Substitutions in a nanobody against a bacterial SnoaL-like protein

The target is a bacterial SnoaL-like domain-containing protein, and the binder is a nanobody, numbered sequentially along its chain.

Target sequence: MLRGSEAMLKLWQAYVKLHADGTPRTRHVISNPIIEIASGKLTATVRSYYTVLQASDRIALQVIAAGRYHDAFEKVDGRWRFSRRNYSMLDLKGNLTDHLLFPSA

Starting nanobody: QVQLVESGGGLVQPGGSLRLSCVDSRSIDDGIVRNWYRQAPGKERELVAALASNGKALYADSVKGRFTISRDNAKNTVYLQMRDLKPEDTAVYYCNLFNLLFFMEDPWGQGTQVTVSS

Predicted starting complex, target first:
Amino acid sequence: MLRGSEAMLKLWQAYVKLHADGTPRTRHVISNPIIEIASGKLTATVRSYYTVLQASDRIALQVIAAGRYHDAFEKVDGRWRFSRRNYSMLDLKGNLTDHLLFPSA
Amino acid sequence: QVQLVESGGGLVQPGGSLRLSCVDSRSIDDGIVRNWYRQAPGKERELVAALASNGKALYADSVKGRFTISRDNAKNTVYLQMRDLKPEDTAVYYCNLFNLLFFMEDPWGQGTQVTVSS
């Protein structure tokens, strides 16, 4: 049976390459946030860019992906928290061969 | 950006079939896995099927051989073909994206109800 965190881990293990140190050997860089707060000051959106770096024994340091986050926040009891994060906007694909367990096109 | 929208649920007798649809406006992408989850009343949401862009699929043991996940790239639509339906398949079904770069999944939509009753 595939439940919550077990399901996500199984998906990750099925599709993502882990290297000798047990990690995907990636680094995520977030940049250029554009923050928009609604007039009522109870909700906000943030648009930003991400860049994923990777280096492995086989591949020198390079950018393997870049895209956009579109996030939403809500203010609850005076504190901001995520209400939505959209990170499926992969705009630029680099060399994913040391990240994914299946060949890229 | 359009949110994922599920459709195709309904009432069906045991042994019957349904095909669920989910419109996904994103381009095909090696970093994204398309998933179907389900949640029965009083139970935790569970993964039913997953499909990577290269066609590699995973299924929950309870649905293997009965359910098939697929994608029509021209229509940007992910399908869950359900056959030989059983009362225990009764649930709200959700489609979702999982981002392989971040070990994170998108927020959930409204889902589509599937009811299997005699």

All structures and binding effects described here are computed, and none has been measured.

The first variant changes the nanobody's Ala50 to Val in CDR2 and Asp106 to Glu in CDR3. Ala50 only grazes the target's Leu11 and Tyr15, while Asp106 has a backbone hydrogen bond with target Tyr87. The variant is predicted to bind worse than the starting design. No reliable bound arrangement emerges, so there are no new contacts to inspect. Both side chains grow, which may cause crowding, but neither can be singled out.

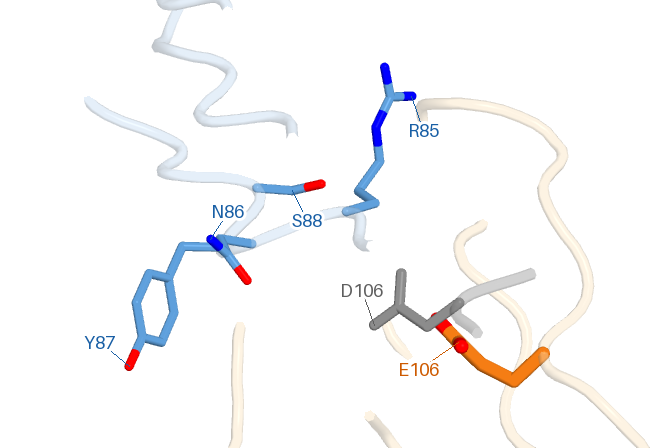
Asp106 to Glu near target Arg85, Asn86, Tyr87 and Ser88, with the old side chain gray, the new one orange and target residues blue. Dashes in these pictures mark polar contacts in a single prediction; the discussion ignores those that don't recur across predictions.

Next come Leu100 to Glu and Leu101 to Tyr, both in CDR3. The binder's Leu100 rests against the target's Tyr15, Val16, Leu100 and Phe102 and has a backbone hydrogen bond with its His99. Leu101 contacts that same histidine and has a backbone hydrogen bond with target His28. This pair ranks lower, and its position on the target is uncertain. The glutamate is a plausible cause, since burying a charge among nonpolar groups costs it its favorable contact with water.

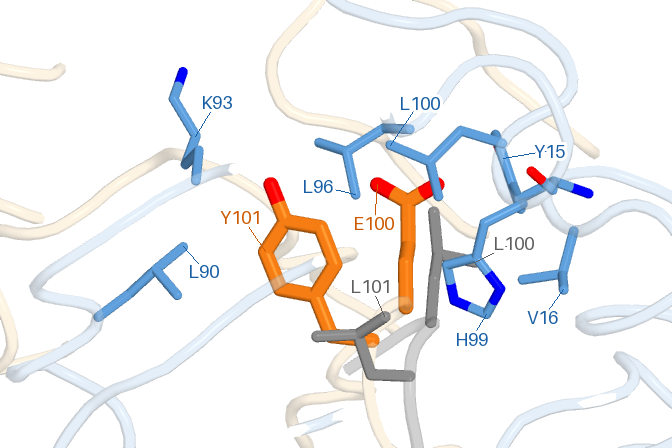
Leu100 to Glu and Leu101 to Tyr, with target Tyr15, Val16, His99 and Leu100.

Another variant combines Asp30 to Gly and Gly31 to Ala in CDR1 with Leu58 to Tyr in CDR2. Asp30 forms a salt bridge with target Lys93, Gly31 brushes target Leu100, and Leu58 lies against target Tyr15. The ranking hardly moves, so the starting design remains the best design so far. Neither new CDR1 residue holds a steady contact, while Tyr58 meets the target's Ala14 and Tyr15 and gains a backbone hydrogen bond with the latter. The salt bridge may be worth little, or gains elsewhere may offset its loss.

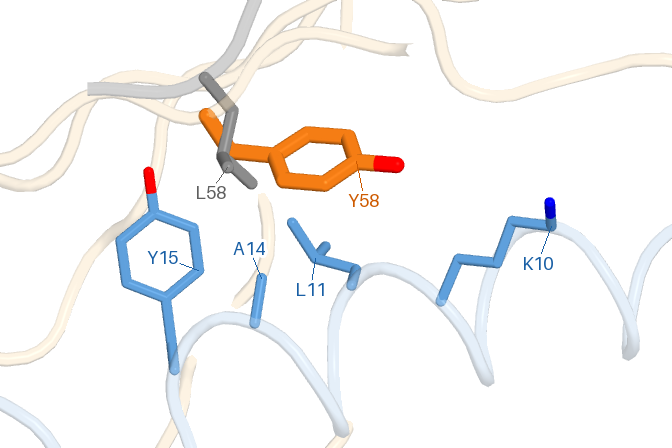
Leu58 to Tyr beside target Lys10, Leu11, Ala14 and Tyr15.

Ala50 to Gly is then paired with Asn99 to Ile in CDR3. The alanine lightly touches target Leu11 and Tyr15, and the asparagine sits against target Tyr87. Predicted binding is worse, and the complex cannot be modelled with confidence. Glycine may loosen the CDR2 strand, or a branched, nonpolar isoleucine may suit position 99 poorly; the result does not separate these possibilities.

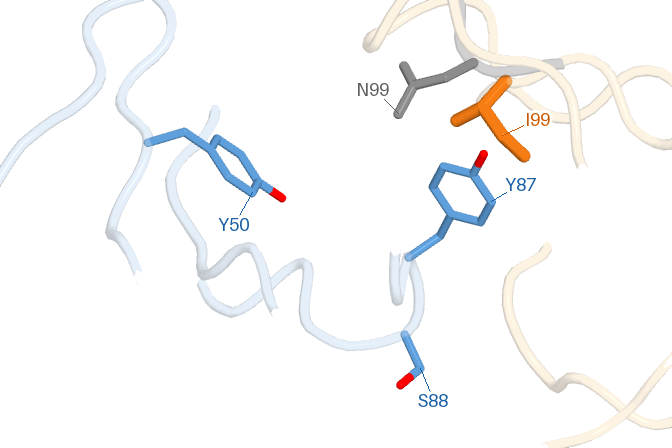
Asn99 to Ile near target Tyr50, Tyr87 and Ser88.

The following variant changes Asn99 to Asp and Leu101 to Tyr, replacing residues that contact target Tyr87 and target His28 and His99, respectively. It ranks about level with the starting design and is set aside. The nanobody shifts on the target: Asp99 only skims Tyr87, while Tyr101 keeps the backbone bond with His28 and lies against Leu90 and His99. Tyrosine can evidently be accommodated at 101, which strengthens the suspicion that Glu100 was the problem in the earlier pair.

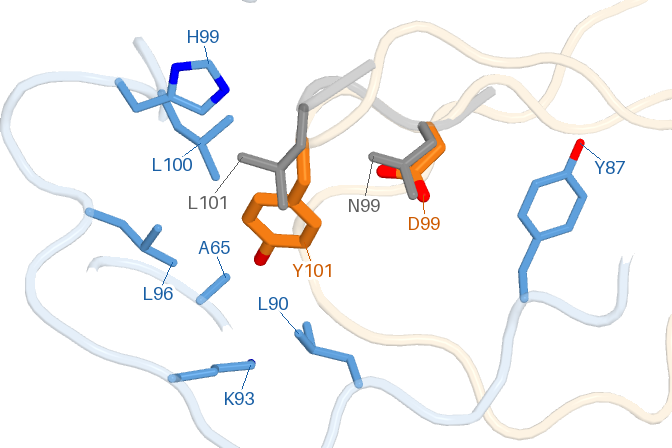
Leu101 to Tyr and Asn99 to Asp, with target Tyr87, Leu90 and His99.

Asp29 to Ser in CDR1 is tested with Glu105 to Pro in CDR3. Asp29 has no lasting contact, whereas Glu105 touches target Met8 and has a backbone hydrogen bond with target Tyr87. Predicted binding is essentially unchanged, and neither substitution is kept. Ser29 grazes the target's Ser88 and Leu90, and Pro105 retains only a faint contact with Tyr87. New contacts from the binder's Ile32 to Tyr87 and Ala50 to Tyr15 may compensate.

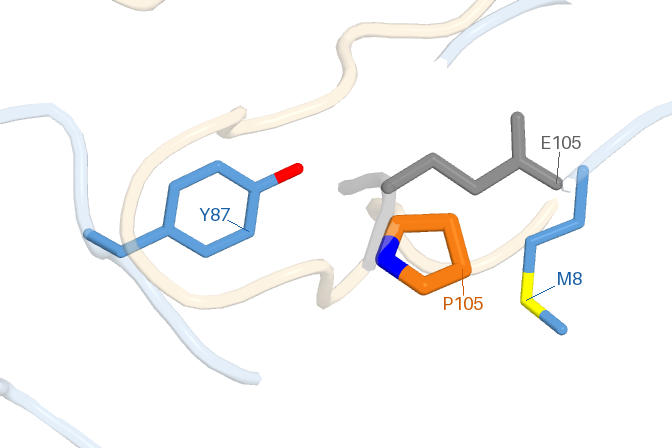
Glu105 to Pro near target Met8 and Tyr87.

In the next variant, Val33 to Met in CDR1 accompanies Leu101 to Thr. Val33 leans on target Tyr15, and Leu101 engages target His28 and His99. The combination is predicted to bind worse. With no dependable model of the complex, the reason is open: methionine may be too long for its space, or the short, polar threonine may offer too little nonpolar surface.

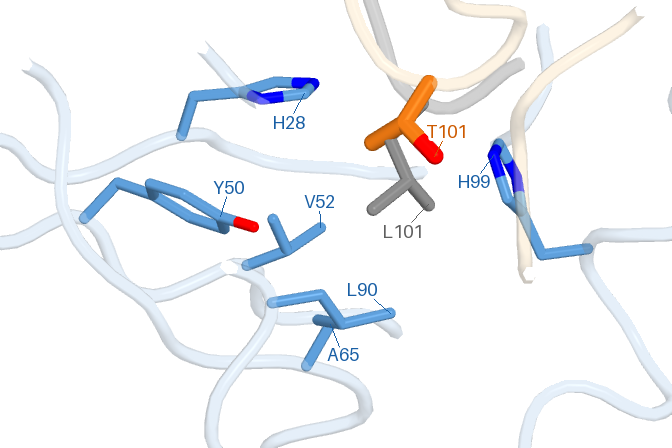
Leu101 to Thr among target His28, Tyr50, Val52 and His99.

Three loops change together with Asp30 to Asn, Lys56 to His and Leu97 to Tyr. Asp30 pairs with target Lys93; Lys56, in CDR2, hydrogen-bonds with target Ala14 and Tyr15; and Leu97, in CDR3, has no regular partner. The variant ranks about the same and is not retained. His56 hydrogen-bonds with Tyr15 and reaches target Phe102, Tyr97 brushes Tyr87, and Asn30 gives up the salt bridge. The binder's Leu101 also loses its bond with His28, so gains and losses may cancel.

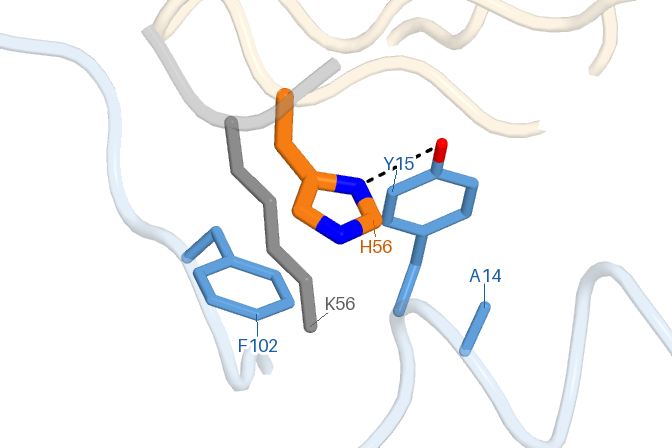
Lys56 to His beside target Ala14, Tyr15 and Phe102.

Leu58 to Met is combined with Phe103 to Tyr in CDR3. The leucine contacts target Tyr15, and the phenylalanine sits on target Met8 and Trp12. There is no clear change in predicted binding, so the starting design stays. Met58 extends across the target's Lys10, Leu11 and Tyr15, while Tyr103 keeps Trp12 but loses Met8. Position 58 appears tolerant, having accepted both tyrosine and methionine.

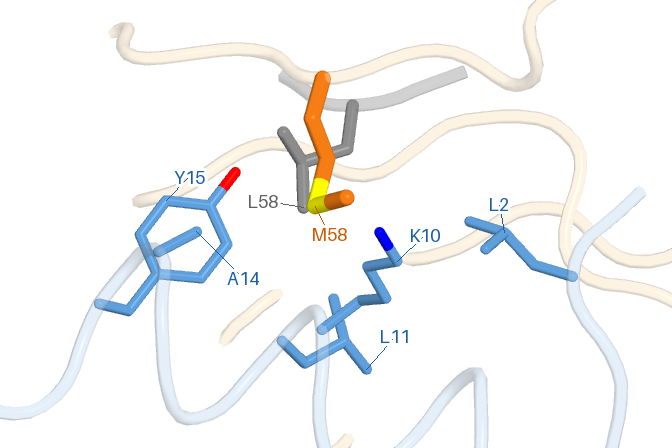
Leu58 to Met near target Lys10, Leu11 and Tyr15.

The next substitutions are Gly31 to Leu, Asn54 to Asp in CDR2 and Met104 to Gly in CDR3. Gly31 scarcely reaches target Leu100, Asn54 touches target Phe102, and Met104 contacts target Tyr87 and has a backbone hydrogen bond with it. This variant is predicted to bind better and becomes the best design so far, with all three substitutions carried forward. Leu31 nestles against the target's Leu90, Leu96 and Leu100. Asp54 keeps the Phe102 contact, and Gly104 only skims Met8 and Tyr87. Covering a cluster of leucines with another leucine is an attractive explanation, since it hides nonpolar surface from water, and the smaller alanine made no steady contact there. Still, none of the three was tested alone.

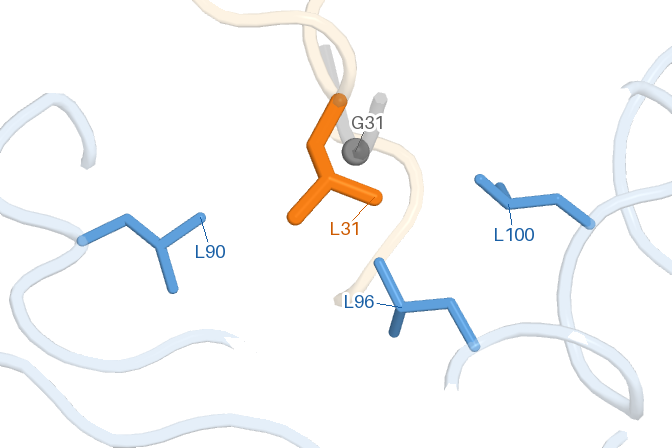
Gly31 to Leu with target Leu90, Leu96 and Leu100.

On that background, Asn35 to Trp at the end of CDR1 joins Asn99 to Asp. Asn35 makes only slight contact with target Leu11, and Asn99 rests on target Tyr87. The pair ranks higher, and both substitutions enter the best design so far. The nanobody repositions, with Trp35 lying on the target's helical Ala7, Met8 and Leu11, and Asp99 lightly touching Tyr69, Arg85 and Tyr87. The broad tryptophan ring probably covers a nonpolar patch that asparagine left underused. Asp99 brought no net gain in its earlier pairing, but it may contribute here, since both variants containing it shift on the target.

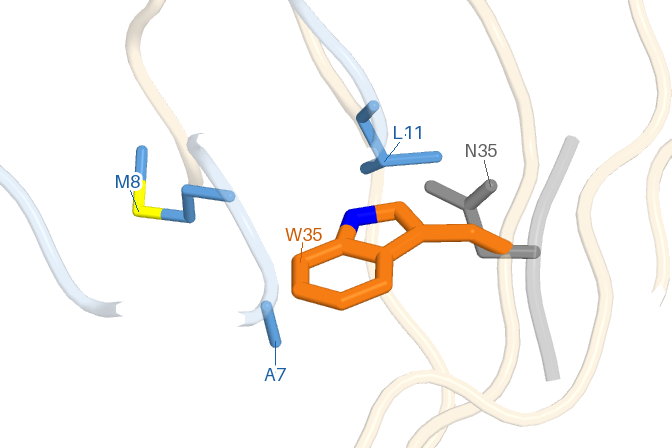
Asn35 to Trp beside target Ala7, Met8 and Leu11.

Asp29 to Asn is now tried with Ala57 to Pro in CDR2. In the current arrangement, Asp29 shares a backbone-to-backbone hydrogen bond with target Tyr87 and touches target Leu90, while Ala57 grazes target Tyr15. Predicted binding is better, and this becomes the best design so far, keeping both changes. Asn29 preserves the old contacts and adds a hydrogen bond to the backbone of Tyr87. Its amide can donate a hydrogen bond, which a charged aspartate cannot, and this may explain the gain. Pro57 has no steady target contact, so any contribution from it is probably through loop shape.

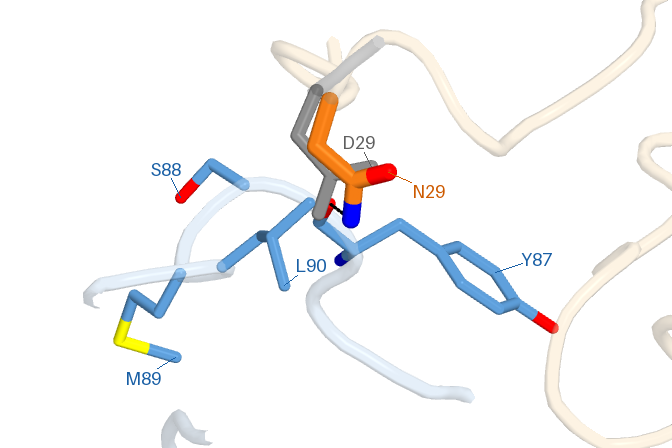
Asp29 to Asn near target Tyr87, Ser88, Met89 and Leu90.

Arg26 to Lys in CDR1 comes next, along with Leu101 to Gln. Arg26 hydrogen-bonds to the backbone of target Arg85 and lies against target Tyr87. Leu101 now sits among the target's Tyr50, Val52 and Ala65, with its backbone bonded to His28. The variant ranks far lower. Lys26 touches only Asn86, Gln101 touches only Val52, and the binder's Ile28 and Asn29 lose contacts with Tyr87. Two anchors seem to weaken at once: lysine lacks arginine's flat, hydrogen-bonding head, and glutamine puts a polar amide in a largely nonpolar pocket.

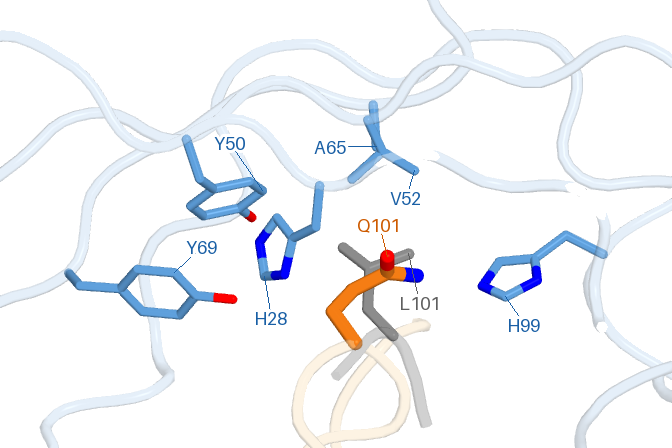
Leu101 to Gln among target His28, Tyr50, Val52 and Ala65.

Another variant carries Asn29 to Ser and Asp106 to His. Both original residues hydrogen-bond with target Tyr87, and Asn29 also touches target Leu90. It is predicted to bind worse than the best design so far. Ser29 keeps only the Leu90 contact, His106 meets Tyr87 without a hydrogen bond, and the binder's Arg26 and Ile28 lose hold of that tyrosine. Serine was tolerated when position 29 had no steady partner, but the substitutions now appear to disrupt a network around Tyr87.

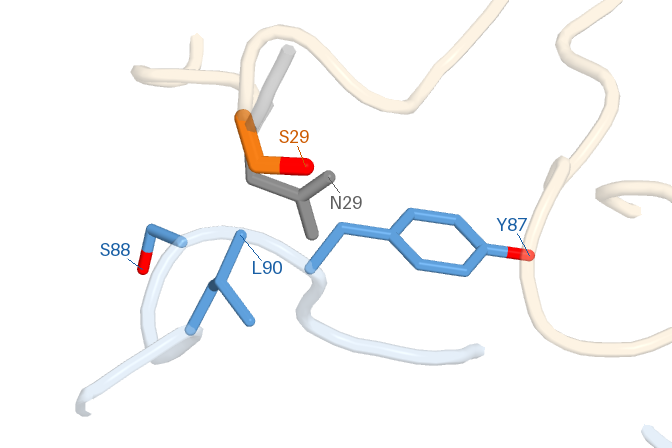
Asn29 to Ser near target Tyr87, Ser88 and Leu90.

Asp30 to Leu and Ile32 to Trp in CDR1 are combined with Phe103 to Trp. Asp30 forms its salt bridge with target Lys93, Ile32 contacts target Tyr87, and Phe103 covers target Met8 and Trp12. The result ranks lower. Leu30 meets Lys93 and Leu96, Trp32 contacts Ser88 instead of Tyr87, and Trp103 adds Leu9. Meanwhile Asn29 loses its hydrogen bonds with Tyr87, and Ile28 loses its contact there. The added bulk may displace CDR1, costing more than the new nonpolar contacts return.

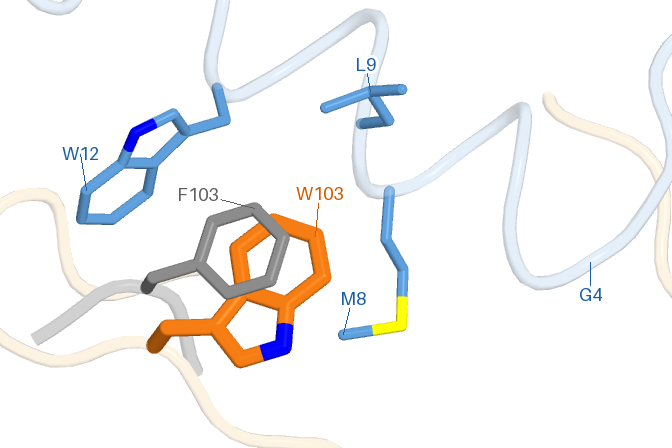
Phe103 to Trp beside target Met8, Leu9 and Trp12.

Asn29 to Gln is paired with Ala52 to Thr in CDR2. Asn29 bonds to the backbone of target Tyr87, and Ala52 fits against target Tyr15 and Phe102. Predicted binding is worse. Gln29 keeps the backbone-to-backbone bond and touches Ser88 and Leu90, but the side-chain hydrogen bond is gone, perhaps because the longer chain misplaces the amide. Thr52 and the nearby Asp54 both lose target Phe102, so extra bulk in CDR2 may also matter.

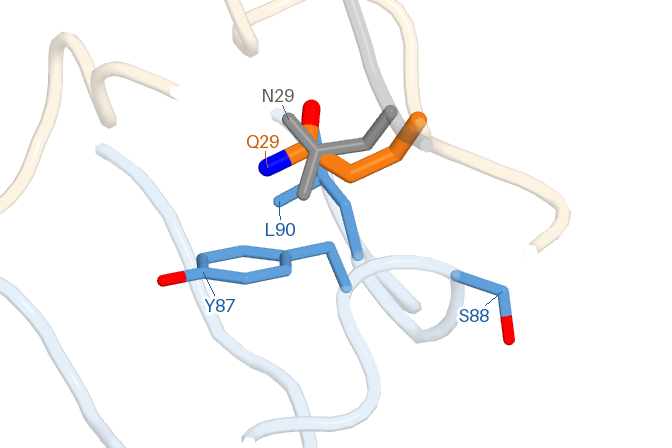
Asn29 to Gln near target Tyr87, Ser88 and Leu90.

The best design overall carries Asp29 to Asn, Gly31 to Leu, Asn35 to Trp, Asn54 to Asp, Ala57 to Pro, Asn99 to Asp and Met104 to Gly. It ranks far higher than the starting design, although its modelled interface is only moderately certain.

Final nanobody: QVQLVESGGGLVQPGGSLRLSCVDSRSINDLIVRWWYRQAPGKERELVAALASDGKPLYADSVKGRFTISRDNAKNTVYLQMRDLKPEDTAVYYCNLFDLLFFGEDPWGQGTQVTVSS

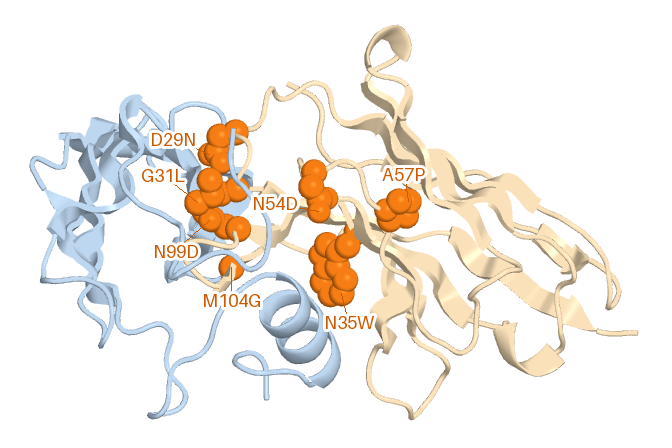
The whole final complex, with the target pale blue, the binder pale orange and side chains that differ from the start as orange spheres.

The predictions favor a binder that covers this target's nonpolar patches. Trp35, Phe98 and Phe103 together cover the target helix at Ala7, Met8, Leu11 and Trp12, and Leu31 meets its leucine cluster. In CDR3, Leu100 lies against target Tyr15 and Val16, Leu101 occupies the site by Tyr50, Val52 and Ala65, and Phe102 meets His28, Tyr50 and Tyr69. These positions appear to need sizeable nonpolar or aromatic side chains, while alanine suits binder positions 50 and 52 beside Tyr15.

Around target Tyr87, the predictions favor well-placed polar groups: Arg26, Asn29 and Asp106, supported by Ile28 and Ile32, with Asp99 bonding to target Tyr69. They argue against charged or small polar residues at binder positions 100 and 101, a different side-chain length at 29 or 106, and bulk that pulls CDR1 away from Tyr87. Because the substitutions were always tested in combination, each single-position preference remains an inference.